# Side-chain chemistry of a minibinder against a Halomicrobium molybdopterin biosynthesis enzyme

The binding site on this Halomicrobium molybdopterin biosynthesis enzyme mixes nonpolar side chains with charged groups and loop backbone. A binder must cover the nonpolar surface without stranding polar atoms that would otherwise bond to water. All structures and binding effects described here come from prediction, not from laboratory measurement.

Target sequence, possibly a single domain of the enzyme: MDSPDVSRRVPLADARGAVLAEELPAATPEYDRARVAGYAVAAVDVEDTRRATPVVMDVVADLAPHQDPPAETPLRTAVAVSVGAPLPPTTDAVVQTVDASRRNDDVALREPVVPGENVLSATTLGGRETVAAGTLLTARTIALLGAAGHETVPAVAEAGGVSG

Starting minibinder, 91 residues: HEVAKLMKSYGVTEKQIKEMGFTEELLDEVEELMKSPKLRKEILRGFRAALDIWAEVMKEYPGDPILQMFAFILAANSMQKTVNEAIAKSQ

Co-folded model of the target and the binder:
């Protein structure tokens, strides 16, 4: 340690009232994102679910908000997504977790979706933002950082890491 | 389910609980984990921390649907992380 601790990693949900020690990116509008937890698919691949319930697909990735999606996925496959996870460009809808049954690397999808269903459009999410070092972490700022996928943040610590 | 009741007490709807990925099966698993006093304390602390932020955003920014969605993402992922950590500790 080069000096008394200048910052500490704090779980984001516990960071209210702390001061951010370093600049962090807050938004990444490059990809559409999941509005719900579930399985990102091409809607056309599940349109027959109403007639032949369920439709079974391979699950080819599991994505959280901070991860980049694969650029390509095989036809008739699904990607597991948490809330806010980026959608692979080959997908256009999300089937909710509660409408699915996962078994190992397969998922049975019990509800059809239409294109755009359960998707947050990249254009709706807006442009790029950063949160500057020195920012007081309010609920608003924490929500912005959480949507960008941060799980912990560097918070300013004084005199051996005790914060305010 | 105790954690579902907790989420509802902060204003999370039944629909939103499902959208966060809290299936009946997952809620049953959380109930089982909470039989351990240690895991119960950790789960409730983690859930309350996330829900406090959710509630403040919903109260202070009722006209900002984008910020409300960001708070939804935060709450969902923070509570799921809490559950995943408790599952890992139980194995």
């Amino acid at each position: 340690m080069d000096s008394p601790d200048v910052s500490r990693r704090v779980p984001l949900a516990d960071a209210r009232g702390a001061v951010l020690a370093e600049e962090l990116p807050a938004a990444t509008p490059e990809y559409d994102r999941a509005r719900v937890a579930g399985y990102a698919v091409a809607a056309v691949d599940v349109e027959d679910t109403r007639r032949a319930t369920p439709v079974v697909m391979d699950v080819v990735a599991d994505l959280a908000p901070h991860q980049d999606p694969p650029a390509e996925t095989p036809l008739r496959t699904a990607v597991a997504v948490s809330v806010g996870a980026p959608l692979p460009p080959t997908t256009d809808a999300v089937v909710q977790t509660v409408d699915a049954s996962r078994r190992n690397d397969d998922v049975a999808l019990r509800e059809p979706v239409v294109p755009g269903e359960n998707v947050l459009s990249a254009t709706t999410l807006g442009g790029r933002e950063t949160v500057a070092a020195g920012t007081l972490l309010t609920a608003r700022t924490i929500a912005l950082l959480g949507a960008a996928g941060h799980e912990t943040v560097p918070a300013v610590a004084e005199a051996g890491g005790v914060s305010g | 389910h105790e954690v579902a009741k907790l989420m509802k007490s902060y204003g999370v709807t039944e629909k939103q609980i499902k959208e966060m990925g809290f299936t009946e099966e997952l809620l049953d698993e959380v109930e089982e984990l909470m039989k351990s006093p240690k895991l119960r304390k950790e789960i409730l602390r983690g859930f309350r921390a996330a829900l406090d932020i959710w509630a403040e955003v919903m109260k202070e920014y009722p006209g900002d649907p984008i910020l409300q969605m960001f708070a939804f993402i935060l709450a969902a992922n923070s509570m799921q992380k809490t559950v995943n950590e408790a599952i890992a500790k139980s194995q």

The binder meets the target mainly through its helices 2, 4 and 5. Each design makes one substitution in the template, meaning the best binder so far, and is compared with it.

## Helix 5 and the loop after helix 2

N77G removes a helix 5 asparagine that rests against target P65 and hydrogen-bonds to S82 and the backbone of V83. The substitution is predicted to diminish binding. Glycine makes no lasting contact, the binder shifts, and its K18 and E19 lose their hold on target V98, V36 and A37. The asparagine probably helps position the binder, and glycine may also weaken the helix.

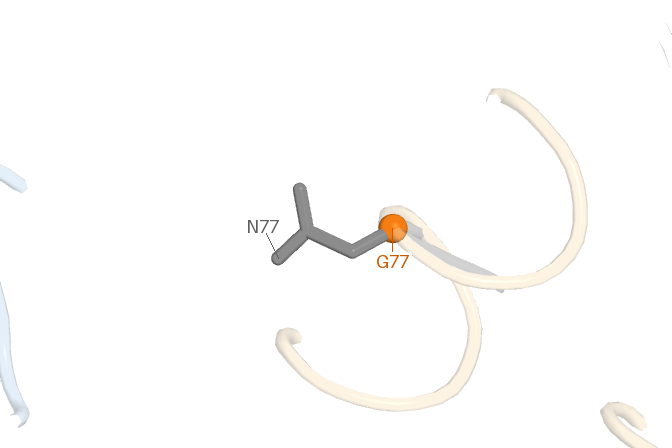
N77G, with the old binder overlaid on the new pose and no target residue near enough to draw; close-ups show old side chains in gray, new ones in orange and target residues in blue. These views use one predicted model apiece and draw its polar contacts as dashes; the text follows the consensus of the predictions, so the two can differ.

G21I replaces a glycine in the loop after helix 2 that grazes target A37 and T97. This design is predicted to bind worse. Isoleucine finds no stable partner, and the binder moves, gaining contacts through I66 and M69 but losing those of K18 and E19. The loop may need glycine's small size or backbone freedom.

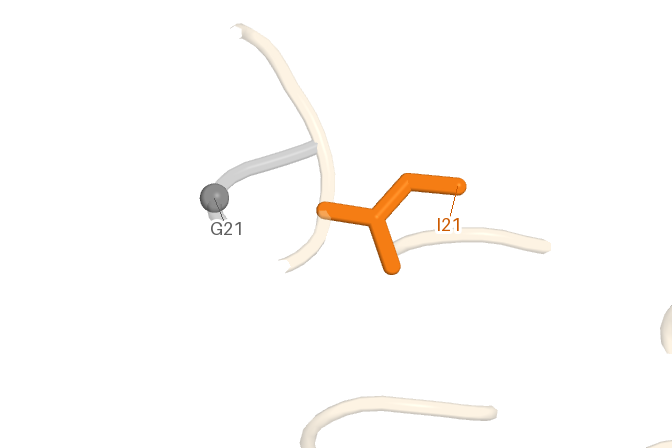
G21I, with the old binder overlaid on the new pose and no target residue within drawing range.

L74F alters a helix 5 leucine lying against target L12, I142 and A143. The calculation favors it, and it becomes part of the template. Phenylalanine keeps L12 and I142, gives up A143 and reaches A13 and G146. Its broad ring probably fills this nonpolar patch better, since small target residues leave room for it.

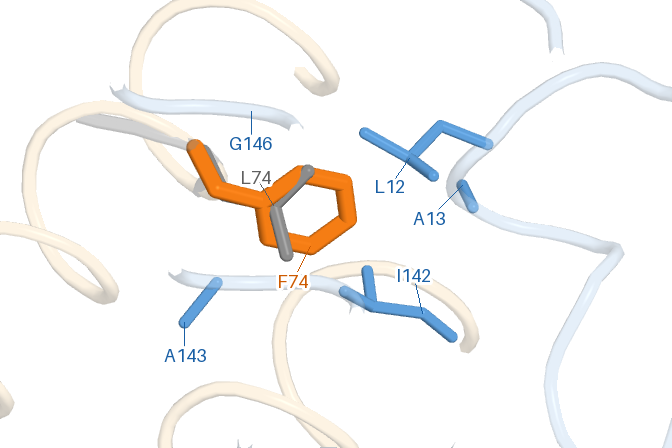
L74F with target L12, A13, I142, A143 and G146.

## Partners of the target's arginines and aspartate

R45K exchanges the helix 4 arginine that forms a salt bridge with target D14. The effect is predicted to be neutral, so the template stands. Lysine holds no persistent contact, suggesting that the bridge contributes little, as is common for ion pairs exposed to water.

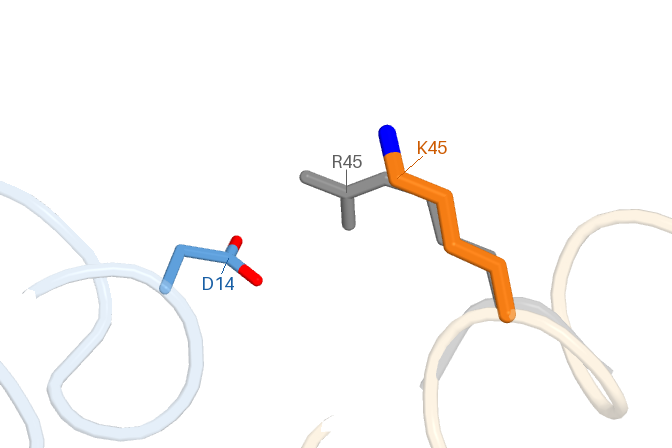
R45K with target D14.

E56Q removes the charge from a helix 4 glutamate that pairs with target R16 and touches A139. Predicted binding is essentially unchanged, and E56 stays. Glutamine hydrogen-bonds to R16 and still meets A139, so a neutral polar group of similar shape apparently suffices.

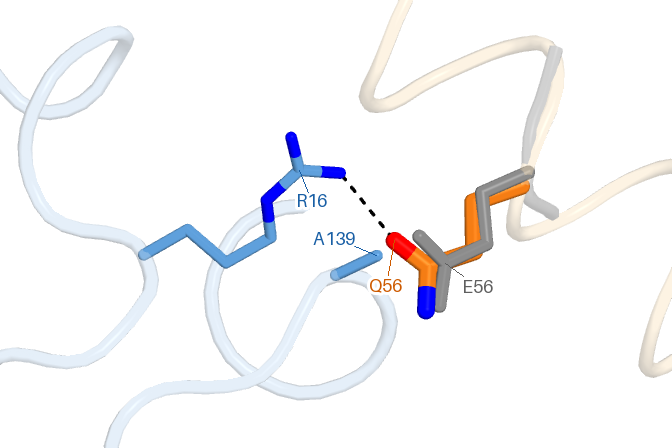
E56Q with target R16 and A139.

M69E replaces a helix 5 methionine that leans on target R35 and L120. It is predicted to boost binding and is carried forward. Glutamate preserves the L120 contact and forms a salt bridge with R35. The likely advantage is that its carbon stem still covers the leucine while its tip complements the arginine's charge.

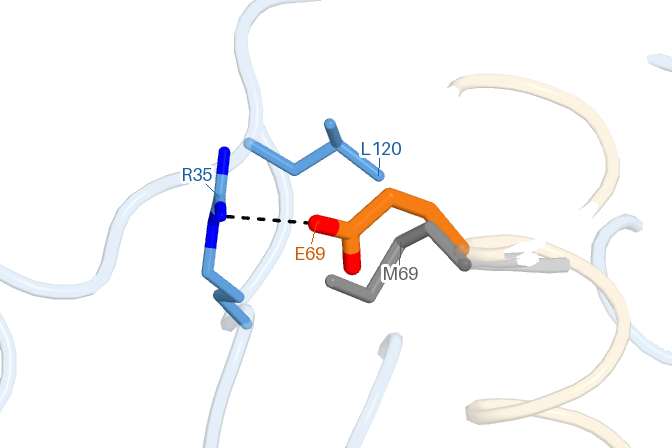
M69E with target R35 and L120.

L67M changes a helix 5 leucine in contact with target R140 and L144. The calculation shows no clear preference, and leucine remains. Methionine retains only R140, while binder F74 regains target A143, so the small loss and gain may offset each other.

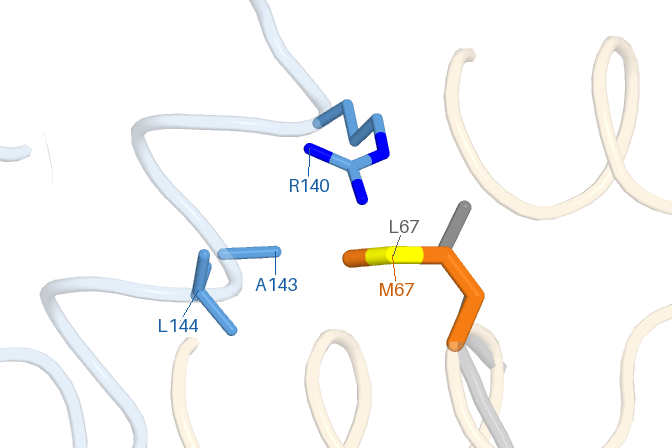
L67M with target R140, A143 and L144.

E69I revisits the glutamate now paired with target R35 and touching L120. By the model, this design is less likely to bind and is set aside. Isoleucine contacts R35, V83 and L120 but cannot form the salt bridge. Binder K18 and E19 also lose their contacts with target V98, V36 and A37, although E19 finds S82 and I73 finds R33. With both methionine and isoleucine trailing glutamate, charge appears more useful here than nonpolar contact alone.

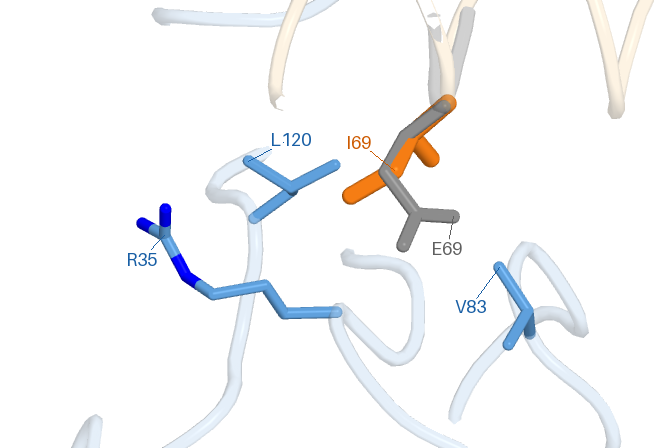
E69I with target R35, V83 and L120, the old binder overlaid on the new pose.

## Helix 2 and helix 5 against the target's loops

M20K introduces a charge in helix 2, where methionine only brushes target A37 and V83. The substitution is predicted to be strongly deleterious and is dropped. Lysine hydrogen-bonds to the backbone of target R35 and touches V83, but binder K18, E19 and T23 lose contact with target V98, V36 and T97, respectively. Binder F70 gains target L120. A charge may be hard to accommodate here, or methionine may support the binder's own fold.

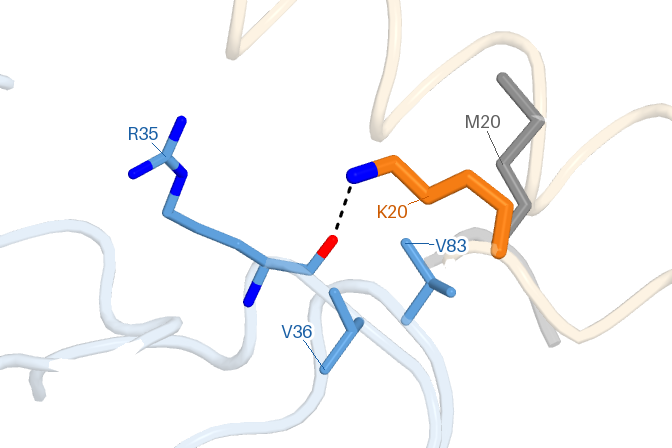
M20K with target R35, V36 and V83.

K81N shortens a helix 5 lysine that, in this template, hardly reaches target E151. The design is predicted to bind about equally well, and K81 is retained. Asparagine hydrogen-bonds to E151, and binder A49 gains contact with target A13. This edge of the site seems to accept either polar side chain.

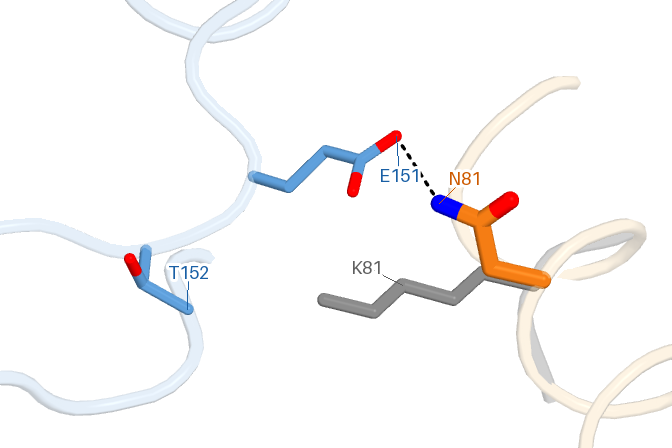
K81N with target E151 and T152.

F70K replaces a helix 5 phenylalanine that lies against target L125, A143, L144 and A147. This design is predicted to bind better and becomes the template. Lysine keeps only the nonpolar contact with A147 and hydrogen-bonds to the backbone of L125. Satisfying a backbone carbonyl, which phenylalanine's ring cannot do, may outweigh the lost packing, though the contacts alone do not settle this.

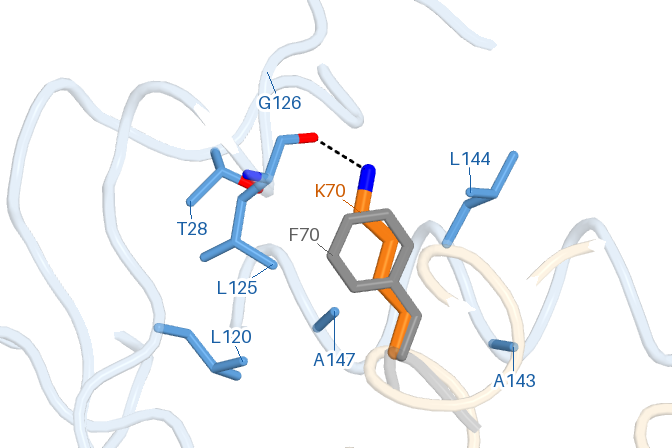
F70K with target T28, L120, L125, G126, A143, L144 and A147.

## The flanking helices and the surface near target A143

R45H returns to the arginine that bridges to target D14. Predicted binding scarcely moves, and arginine stays. Histidine offers D14 a hydrogen bond instead. As with lysine, the salt bridge appears dispensable.

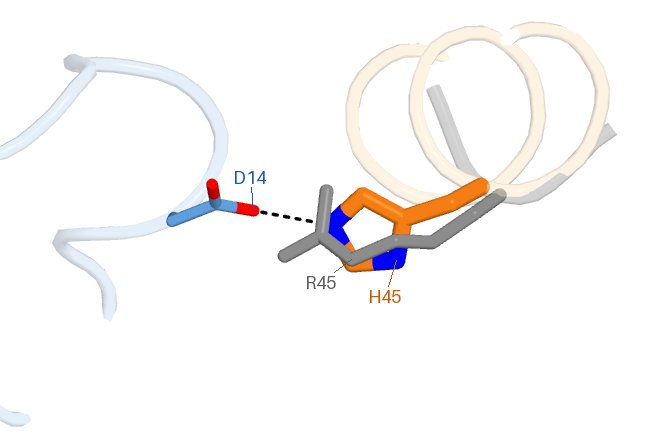
R45H with target D14.

E19R reverses the charge of a helix 2 glutamate that now pairs with target R35, touches V36 and shares a backbone-to-backbone hydrogen bond with A37. The reversal is predicted to be neutral and is not adopted. Arginine brings a like charge close to R35, yet lies along it and hydrogen-bonds to its backbone, perhaps compensating for the repulsion. The V36 and A37 interactions survive.

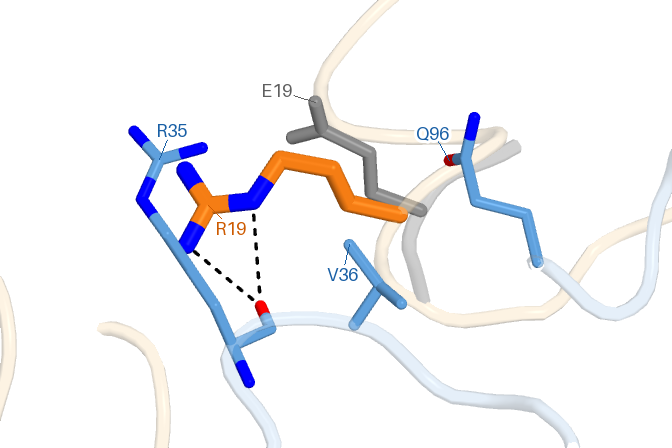
E19R with target R35, V36 and Q96.

E19Y puts an aromatic ring in place of that same glutamate, with its ties to target R35, V36 and A37. The calculation neither favors nor disfavors it, leaving E19 in place. Tyrosine loses the salt bridge, touches V36 and Q96, and preserves the bond to A37. That all three side chains fare alike suggests that their shared backbone bond and V36 contact matter more than charge.

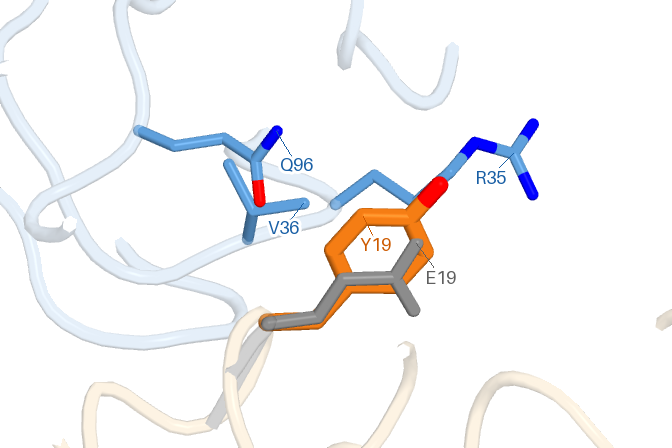
E19Y with target R35, V36 and Q96.

A71L enlarges a helix 5 alanine that just skims target A143. By the model, binding is about as likely as before, so alanine is kept. Leucine settles against A143, as does binder F74. There is evidently room for the bulk, but covering more of this alanine seems to add little.

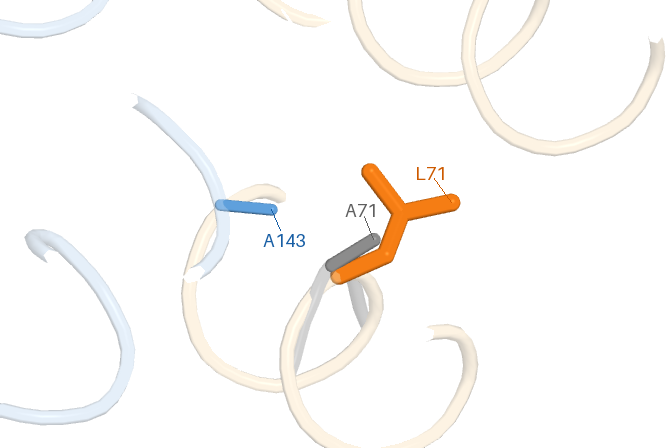
A71L with target A143.

D52N neutralizes a helix 4 aspartate in marginal contact with target R16. No appreciable change in binding is predicted, and the template is unaltered. Asparagine is equally peripheral, probably too loosely engaged for the lost charge to matter.

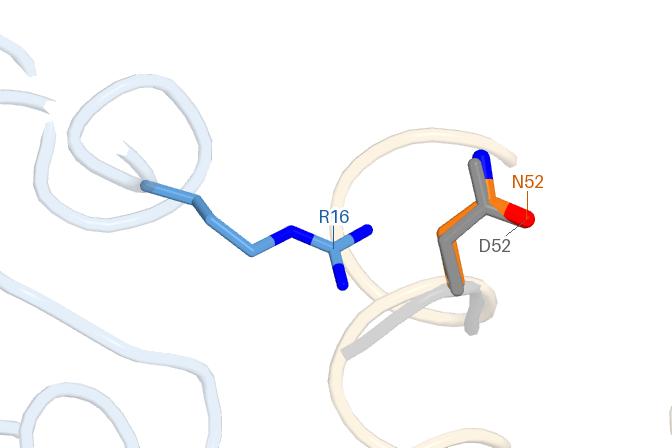
D52N with target R16.

## What the target asks of a binder

The best design combines L74F, M69E and F70K. It is predicted to bind far better than the starting binder, with a confidently modelled interface.

Final sequence: HEVAKLMKSYGVTEKQIKEMGFTEELLDEVEELMKSPKLRKEILRGFRAALDIWAEVMKEYPGDPILQEKAFIFAANSMQKTVNEAIAKSQ

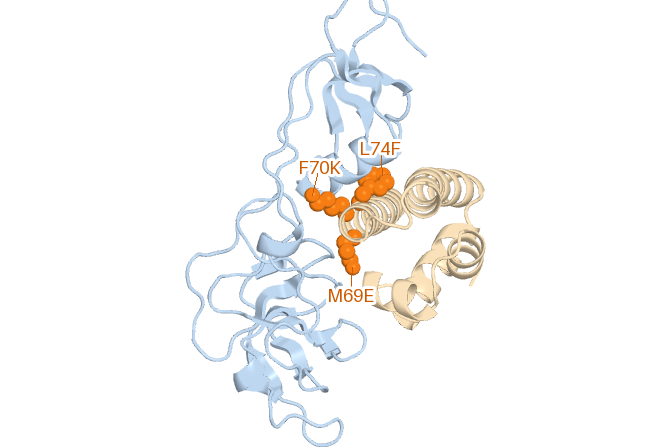
The final complex, with the target in pale blue, the binder in pale orange and side chains that differ from the start as orange spheres.

The predictions favor an interface centered on binder helix 5. Position 74 suits an aromatic ring against target L12, A13, I142 and G146, and position 77 an asparagine bonded to target S82 and V83. At position 70, lysine reaching the target's L125 backbone is preferred to phenylalanine. Position 69 favors glutamate near target R35, although in the final model binder E19 holds that salt bridge and E69 retains only target L120, so the exact pairing is uncertain. Binder I53, V57, I66, F72, I73 and A76 supply further nonpolar contact, but none was varied.

The calculations tolerate the alternatives tried at binder positions 19, 45, 52, 56, 67, 71 and 81, so several charged pairs appear optional. They argue against glycine at 77, isoleucine at 21 or 69 and, most strongly, lysine at 20. Each of these loosens helix 2 from target V36 and V98, an attachment that seems worth preserving.